# Refining a minibinder against bacterial superoxide dismutase

The target is a bacterial superoxide dismutase: MAYSLPQLPYDYAALEPYIDELTMKIHHDRHHQTYVDNLNQALELYPAAKDWTLSQLLANLAELPDQVAMTIRNNGGGHANHSLFWESLTPNPPKMPPQQLLIAITTAFGSFEKFKRQFATTAQQVFGSGWTWLVIDEDGQLAITATANQDSPLMLDQVPLLGIDVWEHAYYLQYQNRRLEYITAFWQVVNWTKVTERWGKNSD

The starting design is an 80-residue minibinder: GAREAARREYERLMRILRPQEASFLPRFAAARARIAELSRQVARDPGSARLRQALGDVQFVLQPDELMLKDLREETAKYQ

The predicted pose of the binder on its target:
Amino acid sequence: MAYSLPQLPYDYAALEPYIDELTMKIHHDRHHQTYVDNLNQALELYPAAKDWTLSQLLANLAELPDQVAMTIRNNGGGHANHSLFWESLTPNPPKMPPQQLLIAITTAFGSFEKFKRQFATTAQQVFGSGWTWLVIDEDGQLAITATANQDSPLMLDQVPLLGIDVWEHAYYLQYQNRRLEYITAFWQVVNWTKVTERWGKNSD
Amino acid sequence: GAREAARREYERLMRILRPQEASFLPRFAAARARIAELSRQVARDPGSARLRQALGDVQFVLQPDELMLKDLREETAKYQ
Repeated sequence: MAYSLPQLPYDYAALEPYIDELTMKIHHDRHHQTYVDNLNQALELYPAAKDWTLSQLLANLAELPDQVAMTIRNNGGGHANHSLFWESLTPNPPKMPPQQLLIAITTAFGSFEKFKRQFATTAQQVFGSGWTWLVIDEDGQLAITATANQDSPLMLDQVPLLGIDVWEHAYYLQYQNRRLEYITAFWQVVNWTKVTERWGKNSD
Repeated sequence: GAREAARREYERLMRILRPQEASFLPRFAAARARIAELSRQVARDPGSARLRQALGDVQFVLQPDELMLKDLREETAKYQ
């Protein structure tokens, strides 16, 4: 079955003034759609993997033929990362994570404010194109990590809970080279309810 | 009216497009030069996985910026 572009769960302008309408339109309708199209094209060349989930594809890249592995890595990662990203944002964010997640973040990082500072520092320090993530790591612990380009934490047996896209296509129309202003604005649109749901399903 | 609203949207998009072009066009030229050089190296050593990977990486990083500028220009053209 072919992959498809997931519908945006809110209007293109819904995250204003933190993420502008034109960025959301281009980022979702063109960039994410391109990753989906290229992923589907690669899978037509390797039908043995057509029944694999996206998570299985990304976790098992070494089992893929060299001819399609790079395309599936890049475009499967792009599809996975952006699918998570849209759901991680909301026009009606809670101010804080729900109490269970807040306790887990505080235990792992010292405080919610220390978590945000470490996350923002990591995101600011991504050299070139990439992402910063809150994950459940291989040992079942909350951790902050970064990935290059469109690589996914799923490739490292980590469970992504929240990601910030720091490719310039994610922020440059509104923020230009001021990545830290974009990261600061990102906190105003995080869907902590969705992050908590992901954490709850993958904790135990 | 509709004409005036379209003119305002055109002007807004041009304020976005012009700084994008000024910022990104030198990087596009450098990236295209790197792609041309890597393409020549791949042609001279077609069995090199390392060179094919390097070429693919530069191409993959460049594509979203080119697509964004193309789409911004197309959006601007709708209001001319």

All structures and binding outcomes below come from computation, and none has been measured.

## 1. Phe24 to Val and Phe60 to Met

Changing the binder's Phe24 to Val and Phe60 to Met gives a poorer predicted binder than the starting design. Phe24, in the binder's first helix, only grazes the target's Glu168. Phe60, in the second helix, nestles among the target's Tyr35, Asn74, Gln150 and Trp167. The mutant cannot be placed reliably on the target. A flexible methionine may be a poor substitute for a flat ring among aromatic neighbours, although Val24 could share the blame.

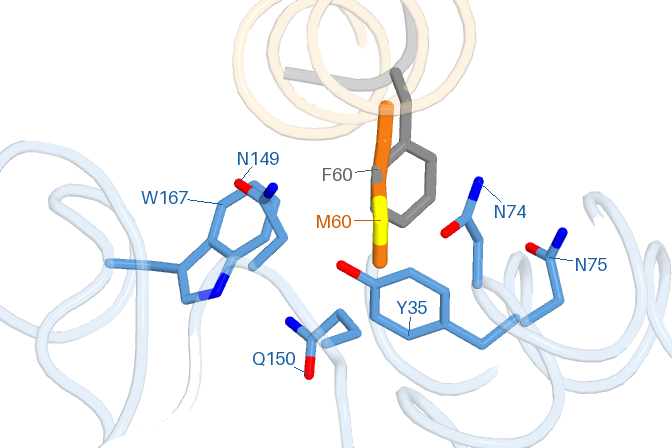
Phe60 to Met near the target's Tyr35, Asn74, Gln150 and Trp167, with the old side chain in gray, the new one in orange and target residues in blue. Each close-up shows one of several predicted models, with close polar atoms joined by dashes; the text goes by what most predictions agree on, which may be fewer bonds.

## 2. Gln53 to Met and Glu75 to Phe

With Gln53 to Met and Glu75 to Phe, the modelled interface deteriorates sharply. Both positions lie in the binder's second helix, where Gln53 rests against the target's Met70 and Glu75 brushes its Leu22. Hydrophobic replacements might seem to suit such partners, yet the mutant's position on the target becomes uncertain. The old contacts do not explain why.

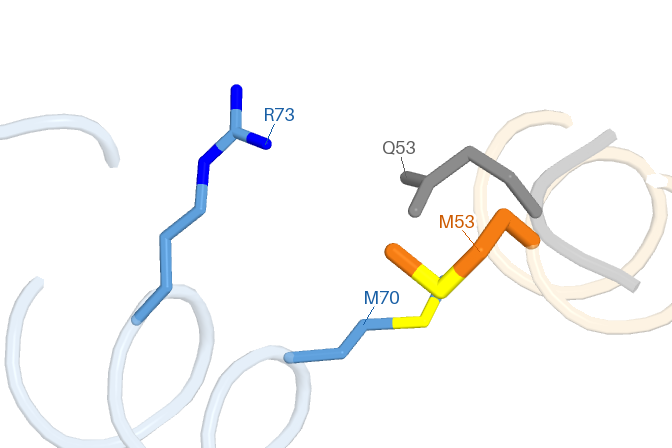
Gln53 to Met, overlaid on the earlier design's pose, with the target's Met70 and Arg73.

## 3. Phe60 to Met and Glu75 to Asp

Combining Phe60 to Met with Glu75 to Asp is predicted to weaken binding greatly. No dependable binding arrangement emerges. Asp75 keeps the charge of a residue that hardly meets the target, whereas Met60 removes the ring beside the target's Tyr35 and Trp167. Both mutants carrying Met60 fare badly, which suggests the ring matters, though neither tests it alone.

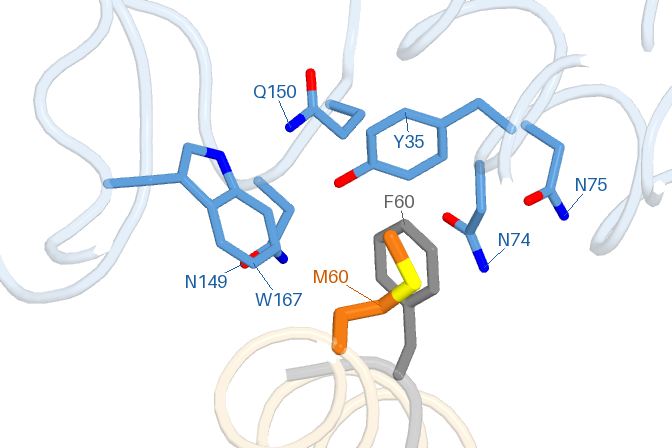
Phe60 to Met, with target residues including Tyr35, Asn74, Gln150 and Trp167.

## 4. Ser23 to Thr and Phe24 to Tyr

The mutant carrying Ser23 to Thr and Phe24 to Tyr is a much better predicted binder and becomes the working design. These first-helix positions previously made only glancing contact with the target. Now both lie against its Tyr172, and Tyr24 forms a hydrogen bond to its Glu168. Tyrosine keeps the ring while adding a hydroxyl that suits a carboxylate, and threonine adds a methyl group for packing. Either or both could account for the gain.

Elsewhere, the binder's Met68 gains contact with the target's Ile26 and His31, while Ile16 and Gln20 lose touch with the target's Leu173 and Tyr172, respectively.

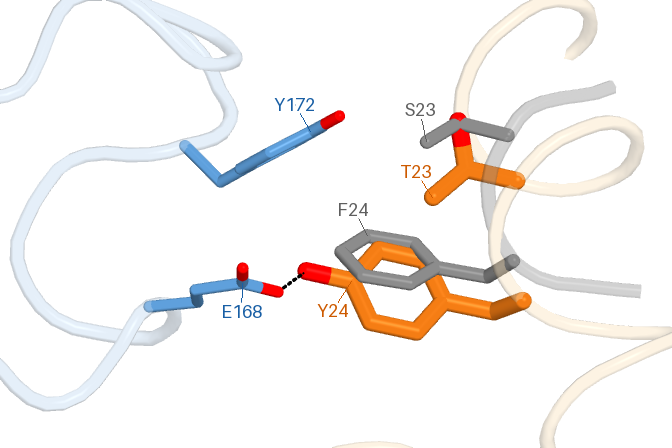
Ser23 to Thr and Phe24 to Tyr beside the target's Glu168 and Tyr172.

## 5. Met68 to Lys

Met68 to Lys alone makes the modelled interface far worse. In the working design, this second-helix methionine sits among the target's Ile26, His31, His169 and Leu173, and without it the binder has no well-defined placement. Lysine is similarly long and flexible, but its charged tip is costly to shield from water. The site probably needs an uncharged, hydrophobic side chain.

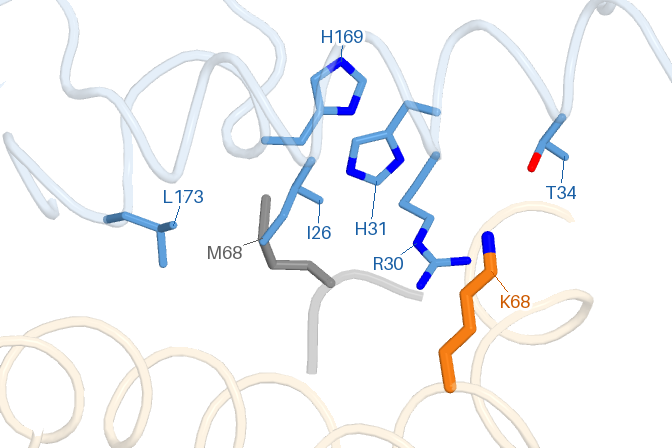
Met68 to Lys, overlaid on the earlier design's pose, with target residues including Ile26, His31, His169 and Leu173.

## 6. Gln63 to Tyr

A much poorer predicted binder results from Gln63 to Tyr. The glutamine, in the second helix, skims the target's Thr34 and Asn38, but the tyrosine finds no lasting partner. The binder's Met68 also loses contact with the target's Ile26 and His31. The bulky ring may shift how the helix sits, though these contacts hardly account for so large a decline.

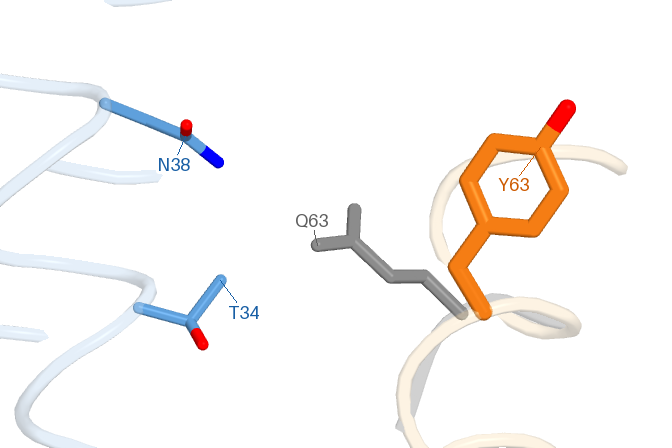
Gln63 to Tyr near the target's Thr34 and Asn38.

## 7. Arg27 to Tyr and Gln53 to Gly

Together, Arg27 to Tyr and Gln53 to Gly are predicted to weaken binding severely. Arg27, in the first helix, forms a salt bridge with the target's Glu168 that neutral tyrosine cannot reproduce. Glycine removes the side chain that meets the target's Met70, and it also tends to destabilize helices. The mutant lacks a convincing bound position, and either substitution could be responsible.

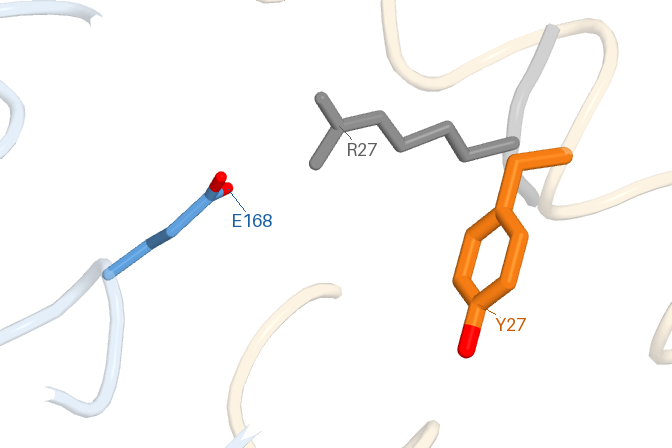
Arg27 to Tyr beside the target's Glu168.

## 8. Pro64 to Asn

The modelled interface improves with Pro64 to Asn, and this mutant becomes the working design. Proline lay against the target's Trp167 and His169. Asparagine keeps the Trp167 contact and reaches the target's Tyr35, touching it and forming a hydrogen bond. Its amide seems well matched to the tyrosine hydroxyl, and removing proline may also relieve strain in the second helix.

Other contacts shift too. The binder's Ile16 and Gln20 recover their partners, and Met68 meets the target's Glu168. Meanwhile, Thr23 and Tyr24 slip off the target's Tyr172, and Leu67 off its Arg30.

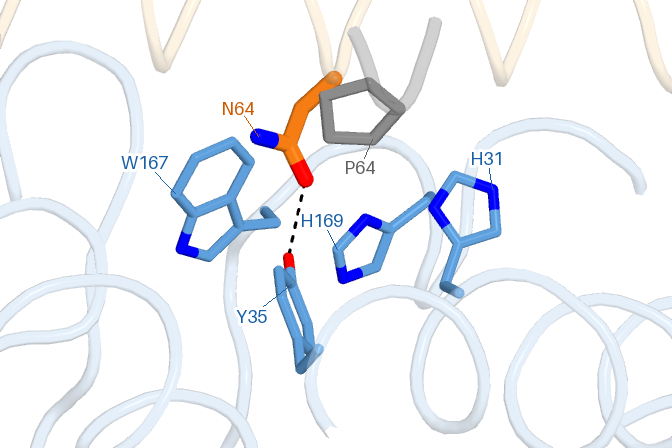
Pro64 to Asn among the target's His31, Tyr35, Trp167 and His169.

## 9. Ala30 to Arg and Gln53 to Arg

Predicted binding is essentially unchanged by Ala30 to Arg and Gln53 to Arg, so neither is kept. Position 30, in the binder's first helix, makes no persistent target contact with either side chain. Gln53 touches the target's Met70 and Arg73. Arg53 gains a salt bridge to the target's Asp151, but leaves Met70 and brings positive charge close to Arg73. Attraction and repulsion may roughly cancel.

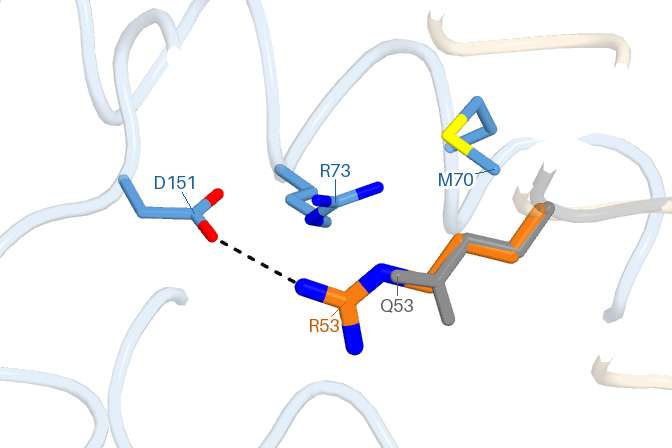
Gln53 to Arg with the target's Met70, Arg73 and Asp151.

## 10. Glu74 to Asp and Glu75 to Leu

Glu74 to Asp with Glu75 to Leu makes a comparable predicted binder, and the working design stays. Near the end of the binder's second helix, the shorter Asp74 preserves the salt bridge to the target's Arg30. Leu75 touches the target's Ile26 in place of Leu22, exchanging one hydrophobic neighbour for another. Position 75 evidently need not be acidic in this setting.

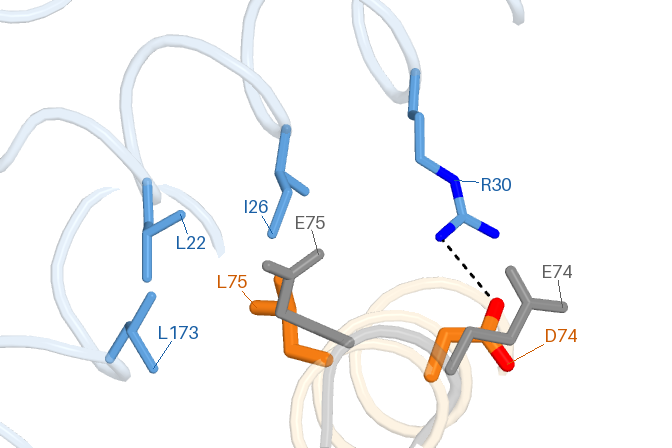
Glu74 to Asp and Glu75 to Leu near the target's Leu22, Ile26, Arg30 and Leu173.

## 11. Ile16 to Asp and Asp57 to Ser

The modelled interface deteriorates markedly under Ile16 to Asp and Asp57 to Ser. In the first helix, Ile16 lies against the target's Leu173, a hydrophobic contact that aspartate does not maintain. In the second, Asp57 forms a salt bridge with the target's Arg73, whereas serine merely brushes its Met70 and Asn149. The binder's Leu17 takes up contact with Leu173 and Tyr24 returns to the target's Tyr172, apparently without compensating. The costs of the two substitutions cannot be separated.

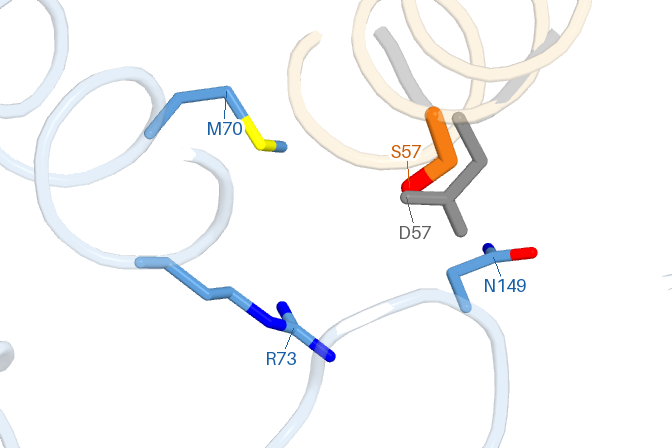
Asp57 to Ser near the target's Met70, Arg73 and Asn149.

## 12. Val61 to Gln and Asn64 to Val

Introducing Val61 to Gln and Asn64 to Val is predicted to weaken binding. Val61, in the second helix, only skirts the target's loops, while the longer glutamine forms a hydrogen bond to Ser129 there and leans on Trp167. Val64 also touches Trp167, but loses all contact with the target's Tyr35.

The binder's Ile16 and Met68 lose contacts as well, although Tyr24 and Leu67 gain some. The decline fits a useful role for the Asn64 hydrogen bond, but Gln61 may contribute to it.

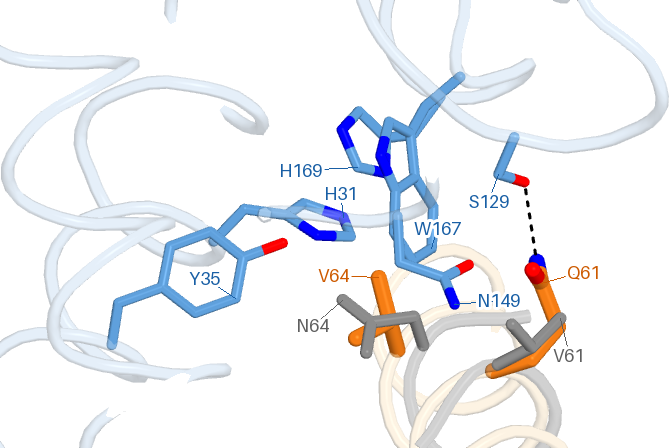
Val61 to Gln and Asn64 to Val, with target residues including Tyr35, Ser129 and Trp167.

## 13. Leu72 to Ser

Leu72 to Ser leaves the modelled interface about as good as before and is not adopted. The second-helix leucine rests on the target's Leu173, which serine scarcely reaches. The binder's Glu75 gains a salt bridge to the target's Arg30, and Gln53 leaves the target's Met70. The leucine contact may be minor, or the new charge pair may offset its loss.

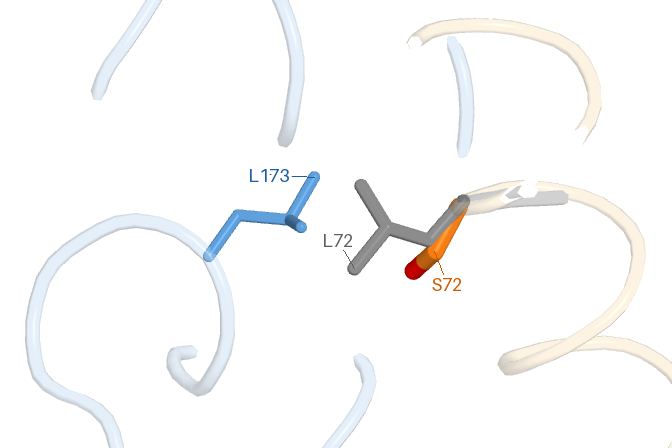
Leu72 to Ser beside the target's Leu173.

## 14. Gln20 to Met and Asp71 to Ser

A better predicted binder comes from Gln20 to Met and Asp71 to Ser, and both enter the working design. In the first helix, Met20 keeps the contact with the target's Tyr172 and offers its ring a more hydrophobic surface. In the second, Ser71 still touches the target's Ile26 and Arg30, with a hydrogen bond to Arg30 replacing the salt bridge. A neutral residue may sit more comfortably beside Ile26, especially as the binder's Glu74 already pairs with that arginine.

The binder's Tyr24, Val61 and Leu67 also settle against the target's Tyr172, Trp167 and Arg30, respectively, while Gln53 loses contact with its Met70. Neither substitution can be credited alone.

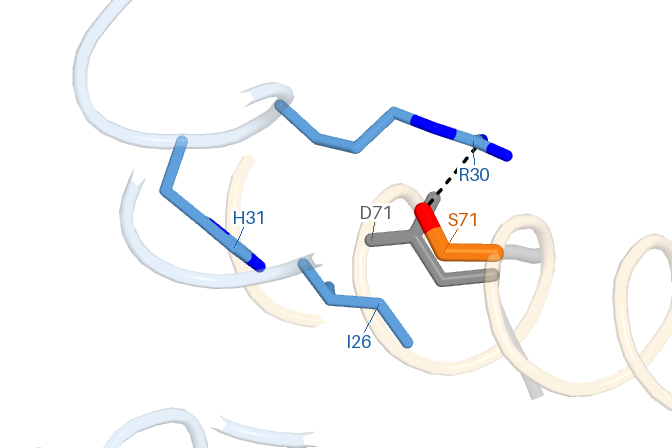
Asp71 to Ser with the target's Ile26, Arg30 and His31.

## 15. Gln53 to Arg

On its own, Gln53 to Arg has no appreciable effect on predicted binding, and glutamine stays. Gln53 now forms a hydrogen bond to the target's Arg73. Arginine trades this for packing against the target's Met70 and Arg73 and a salt bridge to its Asp151. As in mutant 9, the nearby positive charge of Arg73 probably offsets the benefit.

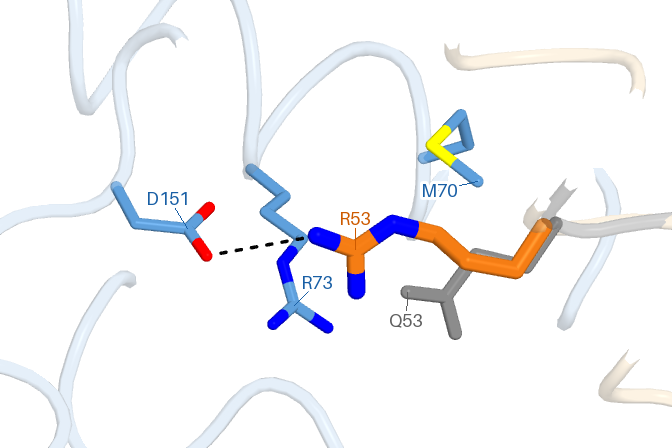
Gln53 to Arg among the target's Met70, Arg73 and Asp151.

## 16. Arg52 to Lys

The modelled interface holds steady with Arg52 to Lys, and the working design is retained. This second-helix arginine only grazes the target's Asp66 and Met70, and lysine grazes Met70 alone. Keeping the same charge at so peripheral a position would be expected to change little.

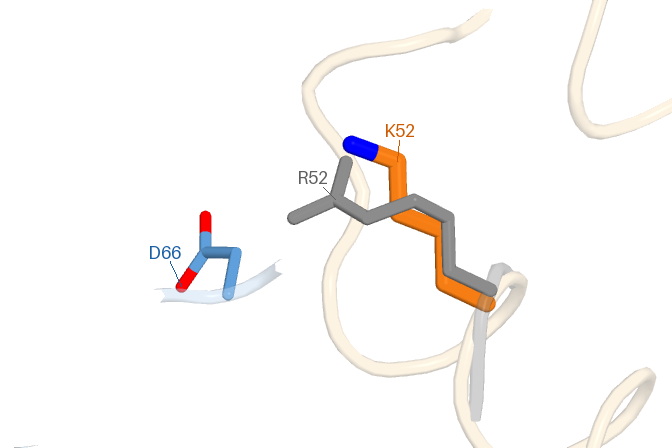
Arg52 to Lys near the target's Asp66.

## The final design

The best design is mutant 14, a far better predicted binder than the starting design, with a confidently modelled interface. It carries Gln20 to Met, Ser23 to Thr, Phe24 to Tyr, Pro64 to Asn and Asp71 to Ser.

Its sequence is: GAREAARREYERLMRILRPMEATYLPRFAAARARIAELSRQVARDPGSARLRQALGDVQFVLQNDELMLKSLREETAKYQ

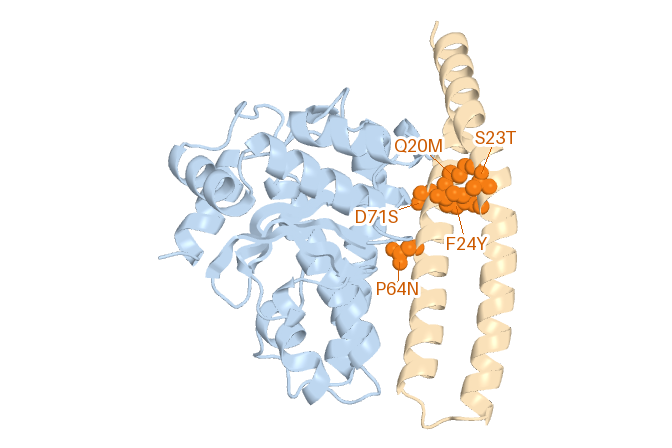
The final complex, with the target in pale blue, the binder in pale orange and side chains that differ from the start as orange spheres.

## What this target wants from a binder

Along the binder's first helix, the predictions favor hydrophobic residues at 16 and 20, facing the target's Leu173 and Tyr172. They also favor tyrosine at 24 and arginine at 27, giving the target's Glu168 a hydrogen bond and a salt bridge.

Along the second helix, they favor an aromatic ring at 60 and a hydrogen-bonding asparagine at 64, both against the target's Tyr35 and Trp167. Met68 supplies a hydrophobic side chain beside the target's His169 and Leu173. The target's Arg30 is met by Leu67, a small polar residue at 71 and an acid at 74, and an acid at 57 appears to suit its Arg73. The evidence is most direct for positions 64 and 68, which were changed alone.

The predictions argue against lysine at 68 and tyrosine at 63 and, less directly, against an acid at 16 or removing the rings at 24 and 60. Positions 30, 52 and 72 tolerate the substitutions tried. An added salt bridge brings no predicted gain when, as with Arg53, it also places like charges side by side.